Designing a nanobody against an Alteromonadales monooxygenase family protein

Our target is an antibiotic biosynthesis monooxygenase family protein from Alteromonadales: MFVVTVKFIVNMTFQAQFMEAAQKQARNSLLLEPECHYFDVCKSQENHNEVFLYEIYETAKAFDEHLMTSHFKSFDQKTSNWIESKKVETYELARSLK

Our starting nanobody, numbered straight along the chain, is: DVQLVESGGGLVQAGGSLRLSCAASGFSVSNAALYWGRQAPGKGREWVSGIVGSDGTTYYASSVKGRFTISRDNAKNTLYLQMNNLKPEDTALYYCATKIIDFGETMKSILYWGQGTQVTVSS

The predicted pose of the binder on its target:
């Protein structure tokens, strides 16, 4: 299993719109991408402009395909002016080593 | 027990048509997320089409758009893939799949798939 984390720093003017867009993207990925197995949207308790995504895909290839979807490209384009920064990290899920 | 059984594969000449069927049991296709995937020899899996939600919204990979049509028959609990204008590059093992998705607290899904049916397109 391929794990992806994303940390956004969001412009507070657009925080509510960003949260709505991120939650819609999570549902779209689960529904439209057979190999997206988990997608959660988290808010920081201490820093209200910080949003964290936790995503699990079958493989790194499945994540590459996620980046090519029209729903992701729509999300990325729509939110690009609302964020101040974005950090993406990737991991291998230790329990899924086969 | 979720079970998916594909049928309707075979050998066909380029330009021809086939209709694949996927008989489902252990769940209802009417509200499910359902997909067709394929795997050609020596290549990775490709997801070619999906039909999702109660409204039956459909999606297609660019490689098959305009040639393939996904549909479902709720009364027969069956998923279909109509494949037209087949090309040699469409040669693959075709399989159907479904997801059980928790949109509530966990945002998790479990993918189930069948054994597949072979489609071979000769030139």
């Amino acid at each position: 299993m391929f794990v992806v984390t994303v940390k956004f720093i969001v412009n507070m003017t657009f925080q509510a719109q960003f949260m709505e867009a991120a939650q819609k993207q999570a549902r779209n990925s689960l529904l439209l991408e057979p190999e997206c197995h988990y997608f959660d949207v988290c808010k920081s308790q201490e820093n209200h402009n910080e949003v964290f995504l936790y995503e699990i895909y079958e493989t790194a290839k499945a994540f590459d395909e996620h980046l090519m979807t029209s729903h992701f490209k729509s999300f990325d384009q729509k939110t690009s002016n609302w964020i101040e920064s974005k950090k993406v990290e990737t991991y291998e899920l230790a329990r899924s080593l086969k | 027990d979720v079970q998916l059984v594909e049928s309707g594969g075979g050998l066909v000449q380029a330009g021809g048509s086939l209709r694949l069927s996927c008989a489902a049991s252990g769940f209802s296709v009417s509200n499910a997320a359902l997909y067709w995937g394929r795997q050609a020899p020596g290549k990775g899996r490709e997801w070619v089409s999906g039909i999702v939600g109660s409204d039956g919204t459909t999606y297609y990979a660019s490689s098959v758009k305009g040639r393939f049509t996904i549909s479902r028959d709720n009364a027969k609990n069956t998923l279909y893939l109509q494949m037209n204008n087949l090309k040699p590059e469409d040669t693959a093992l075709y399989y159907c799949a479904t997801k059980i998705i928790d949109f509530g607290e966990t945002m998790k899904s479990i993918l189930y798939w069948g054994q597949g049916t072979q489609v071979t397109v000769s030139s």

Every structure and change in binding we discuss is computed rather than measured.

We begin in the binder's CDR3 loop with S109->T/L111->W. S109 hydrogen-bonds to the backbone of target C36 and H37, and L111 rests on target P34. According to the model, the pair decreases binding. No reliable bound structure emerges, so we cannot tell which bulkier side chain is responsible. The starting design remains the baseline, which changes only when a mutant beats it.

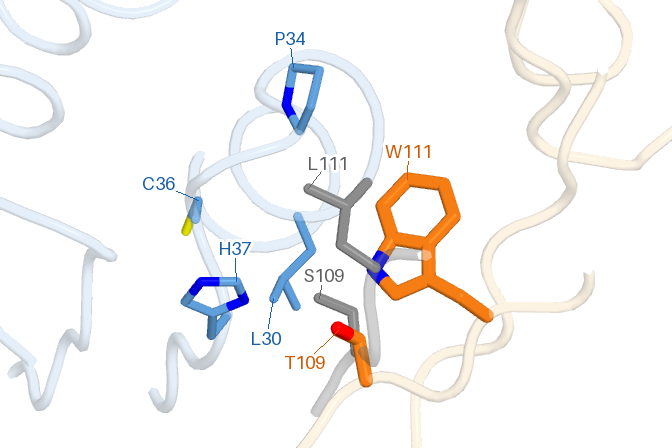
S109->T/L111->W beside target L30, P34, C36 and H37, with old side chains gray, new ones orange and target residues blue. These views use one predicted model apiece and draw its polar contacts as dashes; some don't hold up in repeat predictions, and the text doesn't count them.

Next is T106->A, at a CDR3 position that only grazes target Y38 and D40. The predicted consequence for binding is no real difference. Alanine grazes the same residues, so the threonine probably contributes little. The binder's framework residue R45 loses its backbone hydrogen bond to target K61, at no apparent cost.

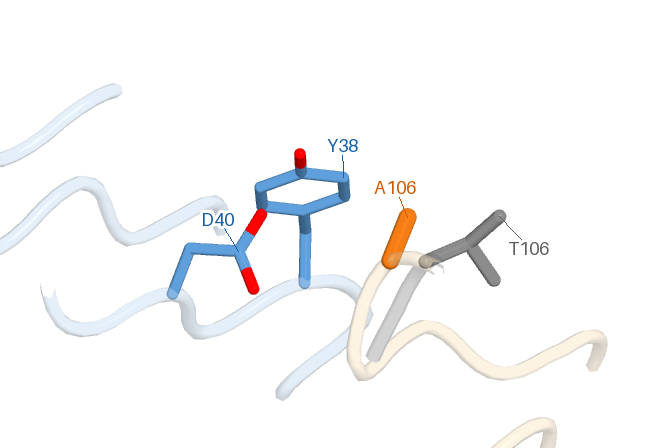
T106->A beside target Y38 and D40.

One residue along, we have M107->F. The methionine lies against target A26, R27, L30 and D40, and its backbone pairs with that of target F39. With phenylalanine in place, predicted binding is about the same as for the baseline. The ring keeps all of this except the D40 contact, and binder W47 gains a hydrogen bond to target E35. Either large hydrophobic side chain seems to serve.

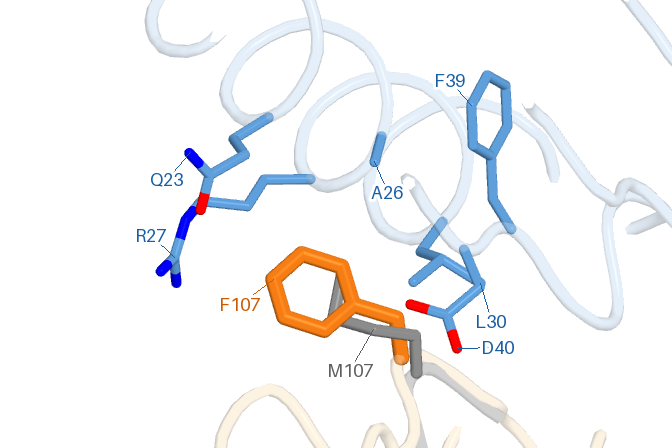
M107->F among target Q23, A26, R27, L30, F39 and D40.

Y35->I/M107->A shortens that same methionine and replaces a CDR1 tyrosine, which hydrogen-bonds to the backbone of target L31 and leans on target P34. This mutant is expected to bind less well, and the model cannot place it with confidence. Both edits remove packing surface, which may explain the loss, but we cannot separate them.

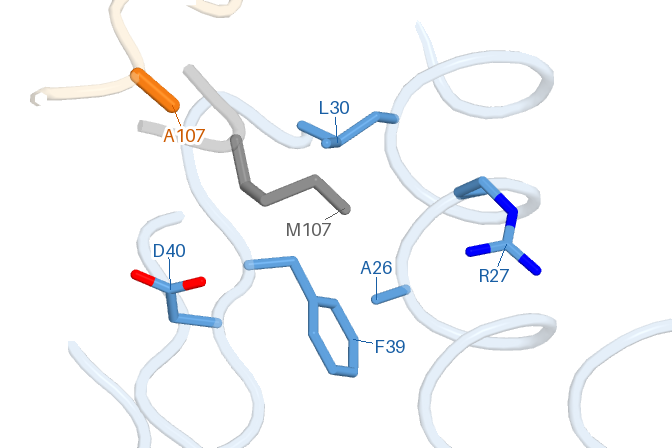
M107->A laid onto the baseline's pose, with target A26, R27, L30, F39 and D40.

Now consider S109->R, replacing the serine that bonds to the backbone of target C36 and H37. The model says this edit decreases binding. It gives no trustworthy complex to inspect, but where two backbones run this close, a long arginine may have nowhere to go.

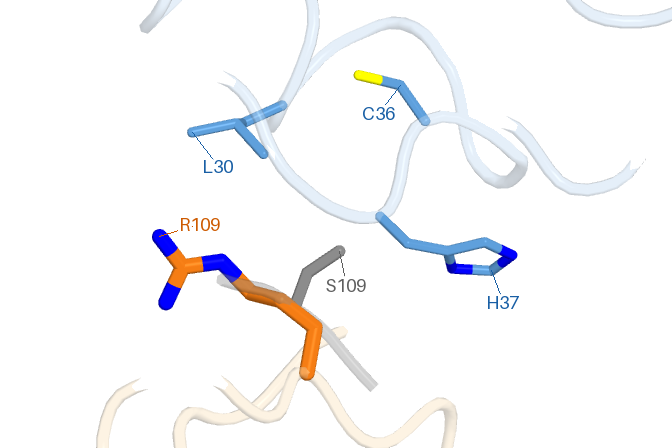
S109->R beside target L30, C36 and H37.

I101->F changes a CDR3 isoleucine that sits against L30 and L31 in the target's helix. The computed effect on binding is essentially nil. Phenylalanine covers the same leucines, while binder R45 loses its bond to target K61. The larger ring apparently finds nothing extra to hold.

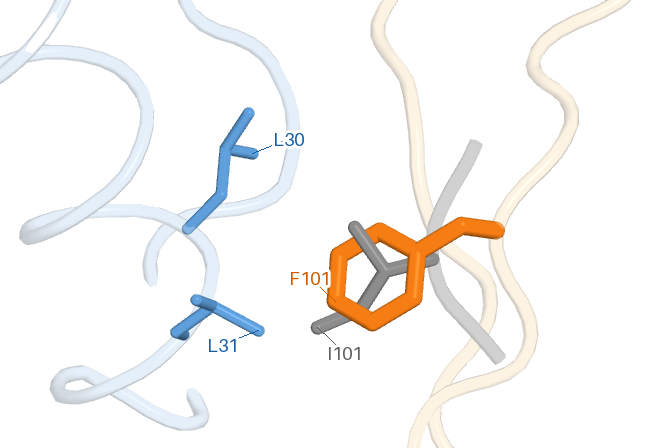
I101->F with target L30 and L31.

Y35->F/E105->N removes the hydroxyl from the tyrosine that bonds to target L31, and neutralizes a CDR3 glutamate with no lasting target contact. With both in place, modelled binding roughly matches the baseline. F35 gives up the hydrogen bond but lies against target L32 and P34, and N105 stays unengaged. Binder R45 and M107 lose their contacts with target K61 and A26, respectively. The hydroxyl looks dispensable, at least in this pairing.

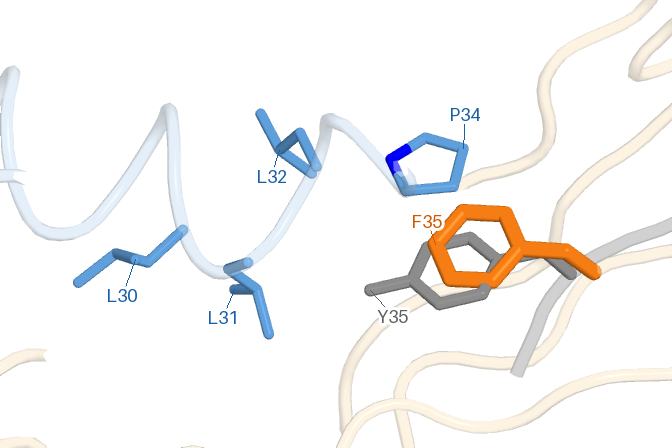
Y35->F among target L30, L31, L32 and P34.

Also in CDR1, A33->V enlarges an alanine that just brushes target L31. The prediction is that this nanobody binds worse. With no dependable bound structure, contacts cannot tell us why, though valine's branched shape may fit poorly here.

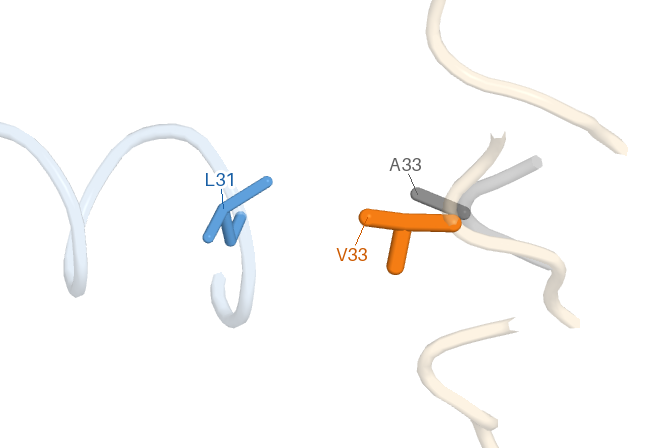
A33->V next to target L31.

V52->A/I101->L alters the binder's cover over the helix leucines: V52, in CDR2, touches target L31 and L32, and I101 touches target L30 and L31. In the model, these edits reduce binding. The binder's placement becomes uncertain. Lost bulk at 52, altered shape at 101, or both could loosen the hydrophobic fit.

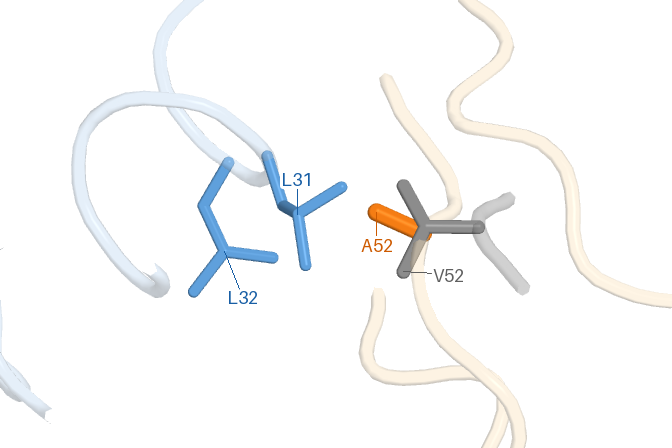
V52->A beside target L31 and L32.

With S109->V we return to the serine alongside target C36 and H37. The predicted result is a loss of binding, with no well-defined complex. Valine lacks the hydroxyl and branches right beside the backbone, so either a missing hydrogen bond or crowding could be at work.

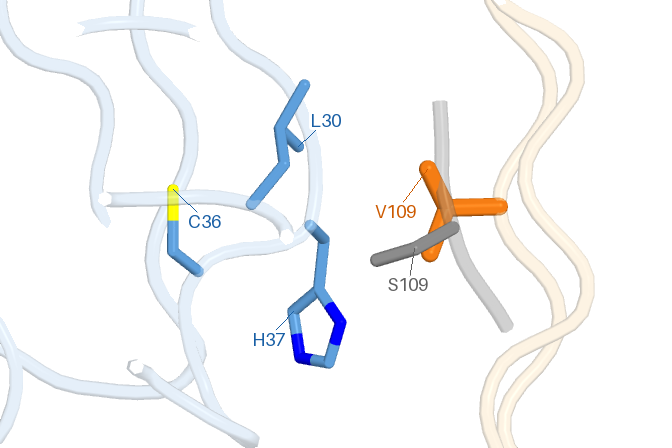
S109->V with target L30, C36 and H37.

What about S109->G, which removes that side chain from beside target C36 altogether? With glycine in place, predicted binding is stronger than for the baseline. The bond to C36 disappears, the backbone pairing with target H37 survives, and binder W47 gains a hydrogen bond to target E35. This suggests that room matters more than the hydroxyl, consistent with the threonine, arginine and valine mutants. We carry S109->G forward.

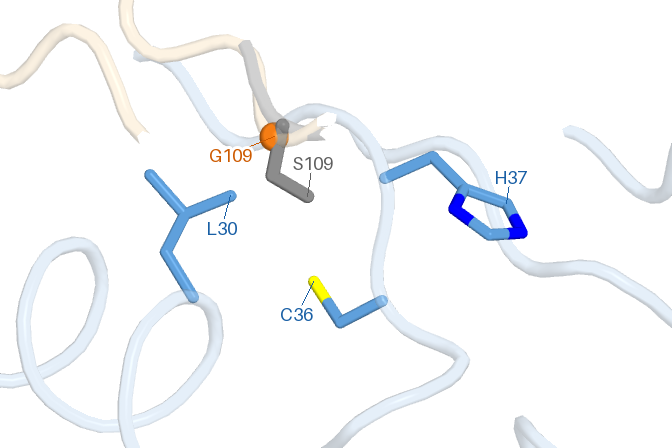
S109->G with target L30, C36 and H37.

On this new baseline comes V52->R, at a valine that now touches only target L31. The mutant is expected to bind more weakly. Arginine reaches both L31 and L32 on the target, but binder L111 comes away from target P34. Perhaps accommodating the long side chain disturbs the fit elsewhere.

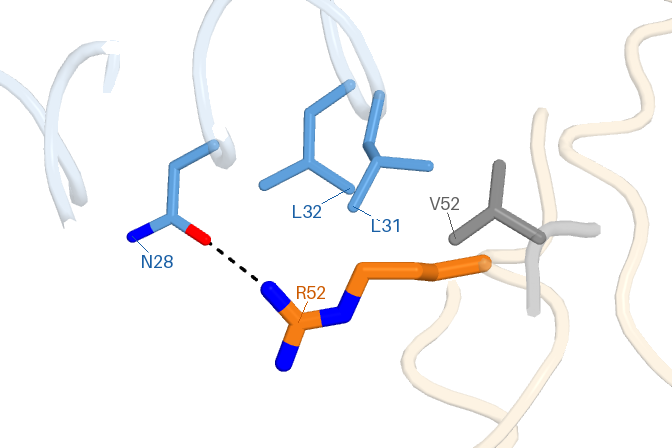
V52->R near target N28, L31 and L32.

A33->P/V52->R combines that arginine with a proline in CDR1; both old residues meet target L31, the alanine only faintly. According to the model, the combination increases binding. P33 settles against target L31, R52 lies along target L31 and L32 and hydrogen-bonds to target N28, and binder F103 picks up target L30. Since arginine alone falls short, proline makes the difference in this setting. Its compact, rigid ring may fit where valine's branches do not, and may help position the arginine. Both edits join the baseline.

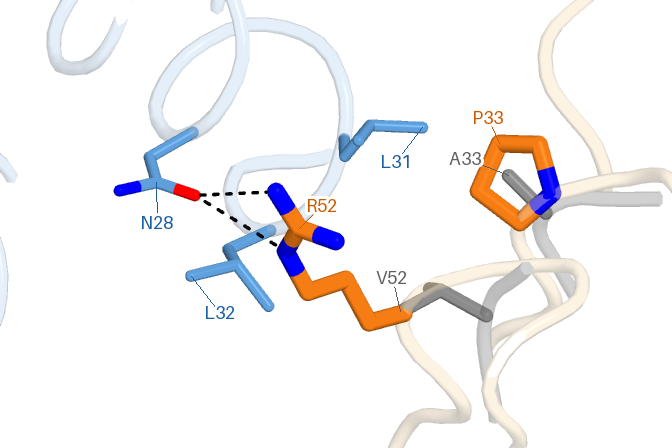
A33->P/V52->R near target N28, L31 and L32.

Back in CDR3, F103->Q replaces a ring lying across target R27, L30 and L31. The computed consequence is a loss of binding. Glutamine holds no persistent contact, and binder M107 loses touch with target D40. A flexible polar amide is probably a poor cover for this largely hydrophobic patch.

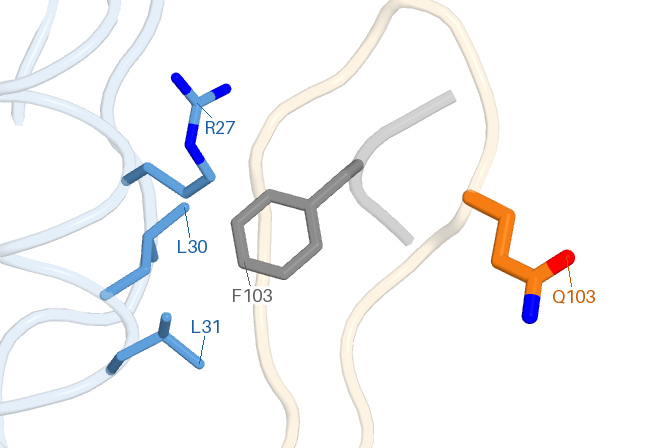
F103->Q with target R27, L30 and L31.

E105->R reverses the charge of the CDR3 glutamate, which has no regular partner on the target. With arginine there, modelled binding is stronger than for the baseline. The contacts do not explain it: R105 finds no partner either, while binder I101 loses target L31 and binder F103 loses target L30. Longer-range attraction to acidic target residues is one possibility. We keep E105->R.

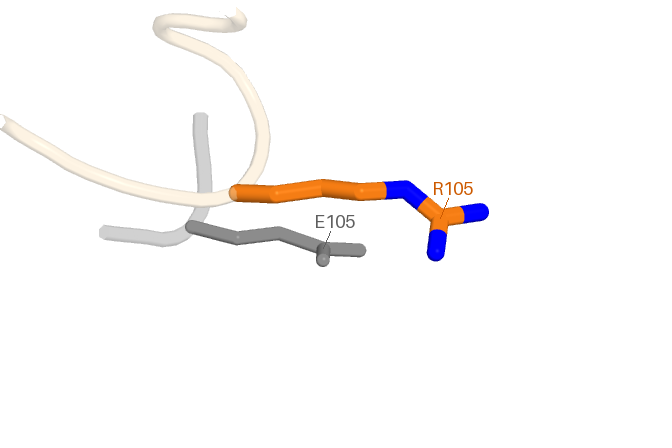
E105->R, with no target residue near enough to be drawn.

F103->Y/G109->N adds a hydroxyl to the ring on target R27 and L31, and a side chain to the glycine paired with target H37. This nanobody is predicted to bind far worse, and it finds no convincing position on the target. Crowding at 109 would fit what we have seen, but either edit could be responsible.

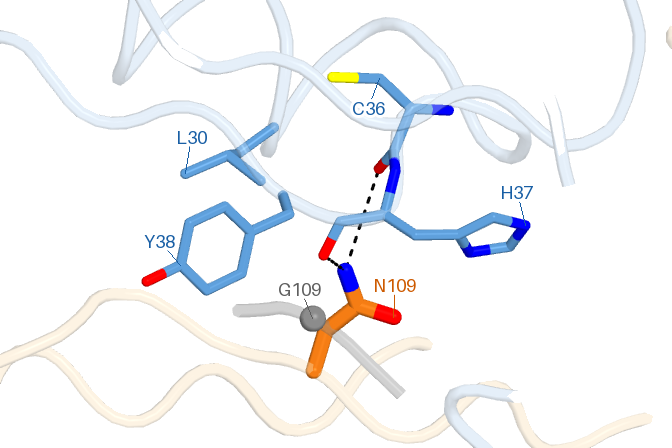
G109->N beside target L30, C36, H37 and Y38.

K99->N/G109->Y changes the same glycine together with a CDR3 lysine, which rests on target P34 and hydrogen-bonds to the backbone of target L30, E33, P34 and C36. The model has these edits sharply decreasing binding, and offers no reliable complex. Asparagine lacks lysine's reach and charge, and tyrosine probably crowds the backbone pairing; their shares are unknown.

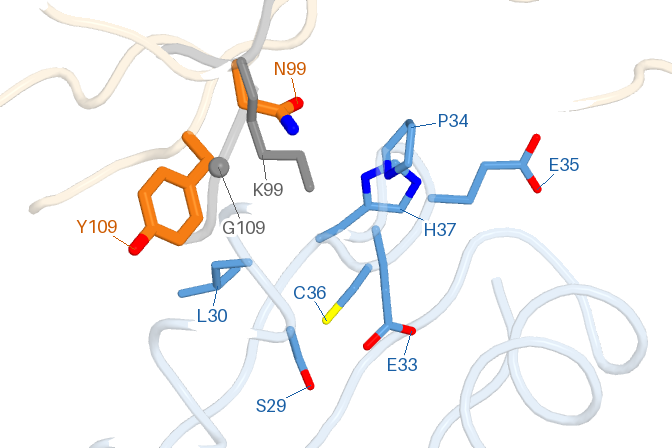
K99->N/G109->Y laid onto the baseline's pose, with target S29, L30, E33, P34, E35, C36 and H37.

Y35->W/K99->S shortens that lysine and enlarges the tyrosine touching target L31 and P34. The predicted consequence is a large loss of binding. Again the bound arrangement is uncertain. Serine is probably too short to reach the backbone carbonyls that lysine serves, although the bulky tryptophan may also interfere.

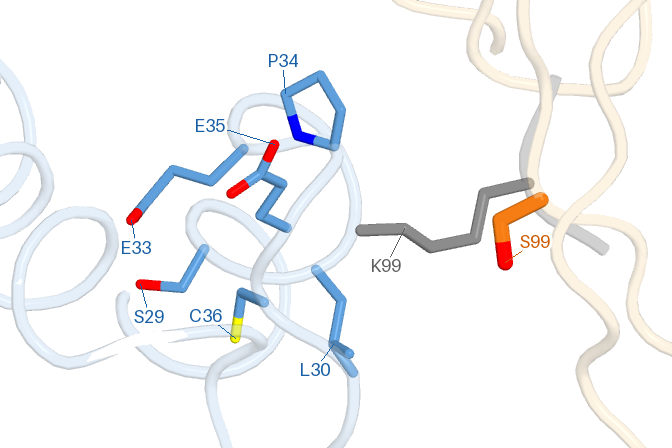
K99->S laid onto the baseline's pose, with target S29, L30, E33, P34, E35 and C36.

Now take F103->Y by itself, at the ring covering target R27 and L31. With tyrosine in place, predicted binding is far weaker than for the baseline. Y103 keeps no stable hold on the target, although binder I101 regains target L31 and binder M107 adds a backbone hydrogen bond to target D40. As with glutamine, a polar group seems unwelcome here. This edit alone could account for the earlier F103->Y/G109->N result.

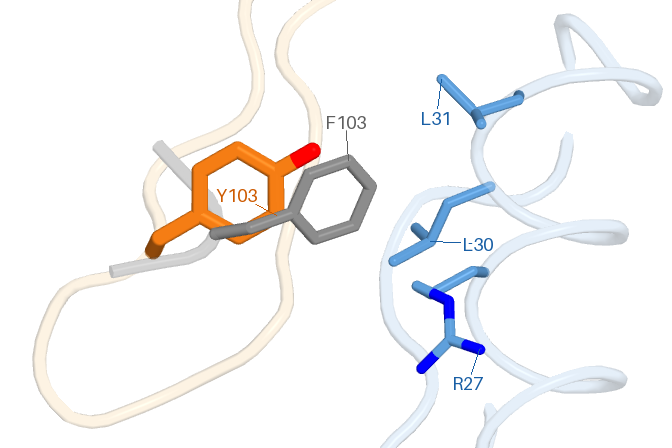
F103->Y with target R27, L30 and L31.

Our best design therefore carries A33->P/V52->R/E105->R/S109->G. Its interface is modelled with confidence, and it is predicted to bind far better than the starting nanobody.

Here is its sequence: DVQLVESGGGLVQAGGSLRLSCAASGFSVSNAPLYWGRQAPGKGREWVSGIRGSDGTTYYASSVKGRFTISRDNAKNTLYLQMNNLKPEDTALYYCATKIIDFGRTMKGILYWGQGTQVTVSS

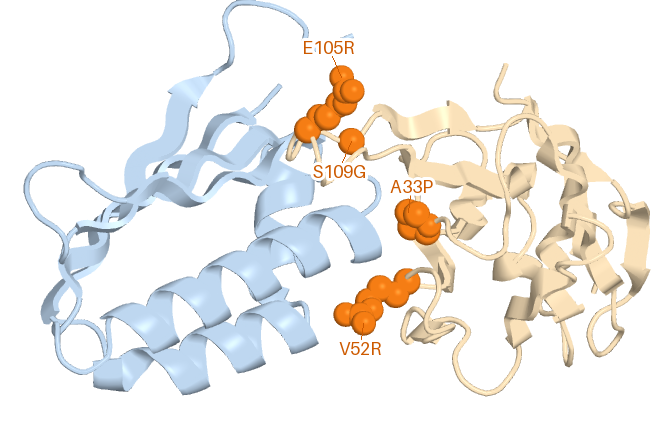
The whole final complex, with the target pale blue, the binder pale orange and the side chains that differ from the start as orange spheres.

So what does this target want from a binder? Over its helix, around L30, L31 and L32, the predictions favor a closely fitted hydrophobic cover. On the binder, that means phenylalanine at 103, isoleucine or phenylalanine at 101, a large hydrophobic residue such as methionine or phenylalanine at 107, and Y59 against target L32. Proline at 33 and arginine at 52 are favored together, adding a hydrogen bond to target N28.

At the target's following loop, the favored designs keep binder K99 bonded to the backbone, an aromatic ring at binder position 35, binder W47 and L111 against target P34, and a salt bridge from binder R45 to target E35. Support for these comes from contacts and combined edits, since none is changed alone. Along the target's strand, the predictions favor backbone pairing from binder positions 107 and 109, with glycine at 109 apparently allowing the best fit. They also prefer arginine to glutamate at binder position 105, without any direct contact.

What they disfavor in the binder is a side chain larger than serine at 109, a polar group at 103, valine at 33, arginine at 52 without its accompanying proline, and combinations that shorten K99 or trim the hydrophobic cover.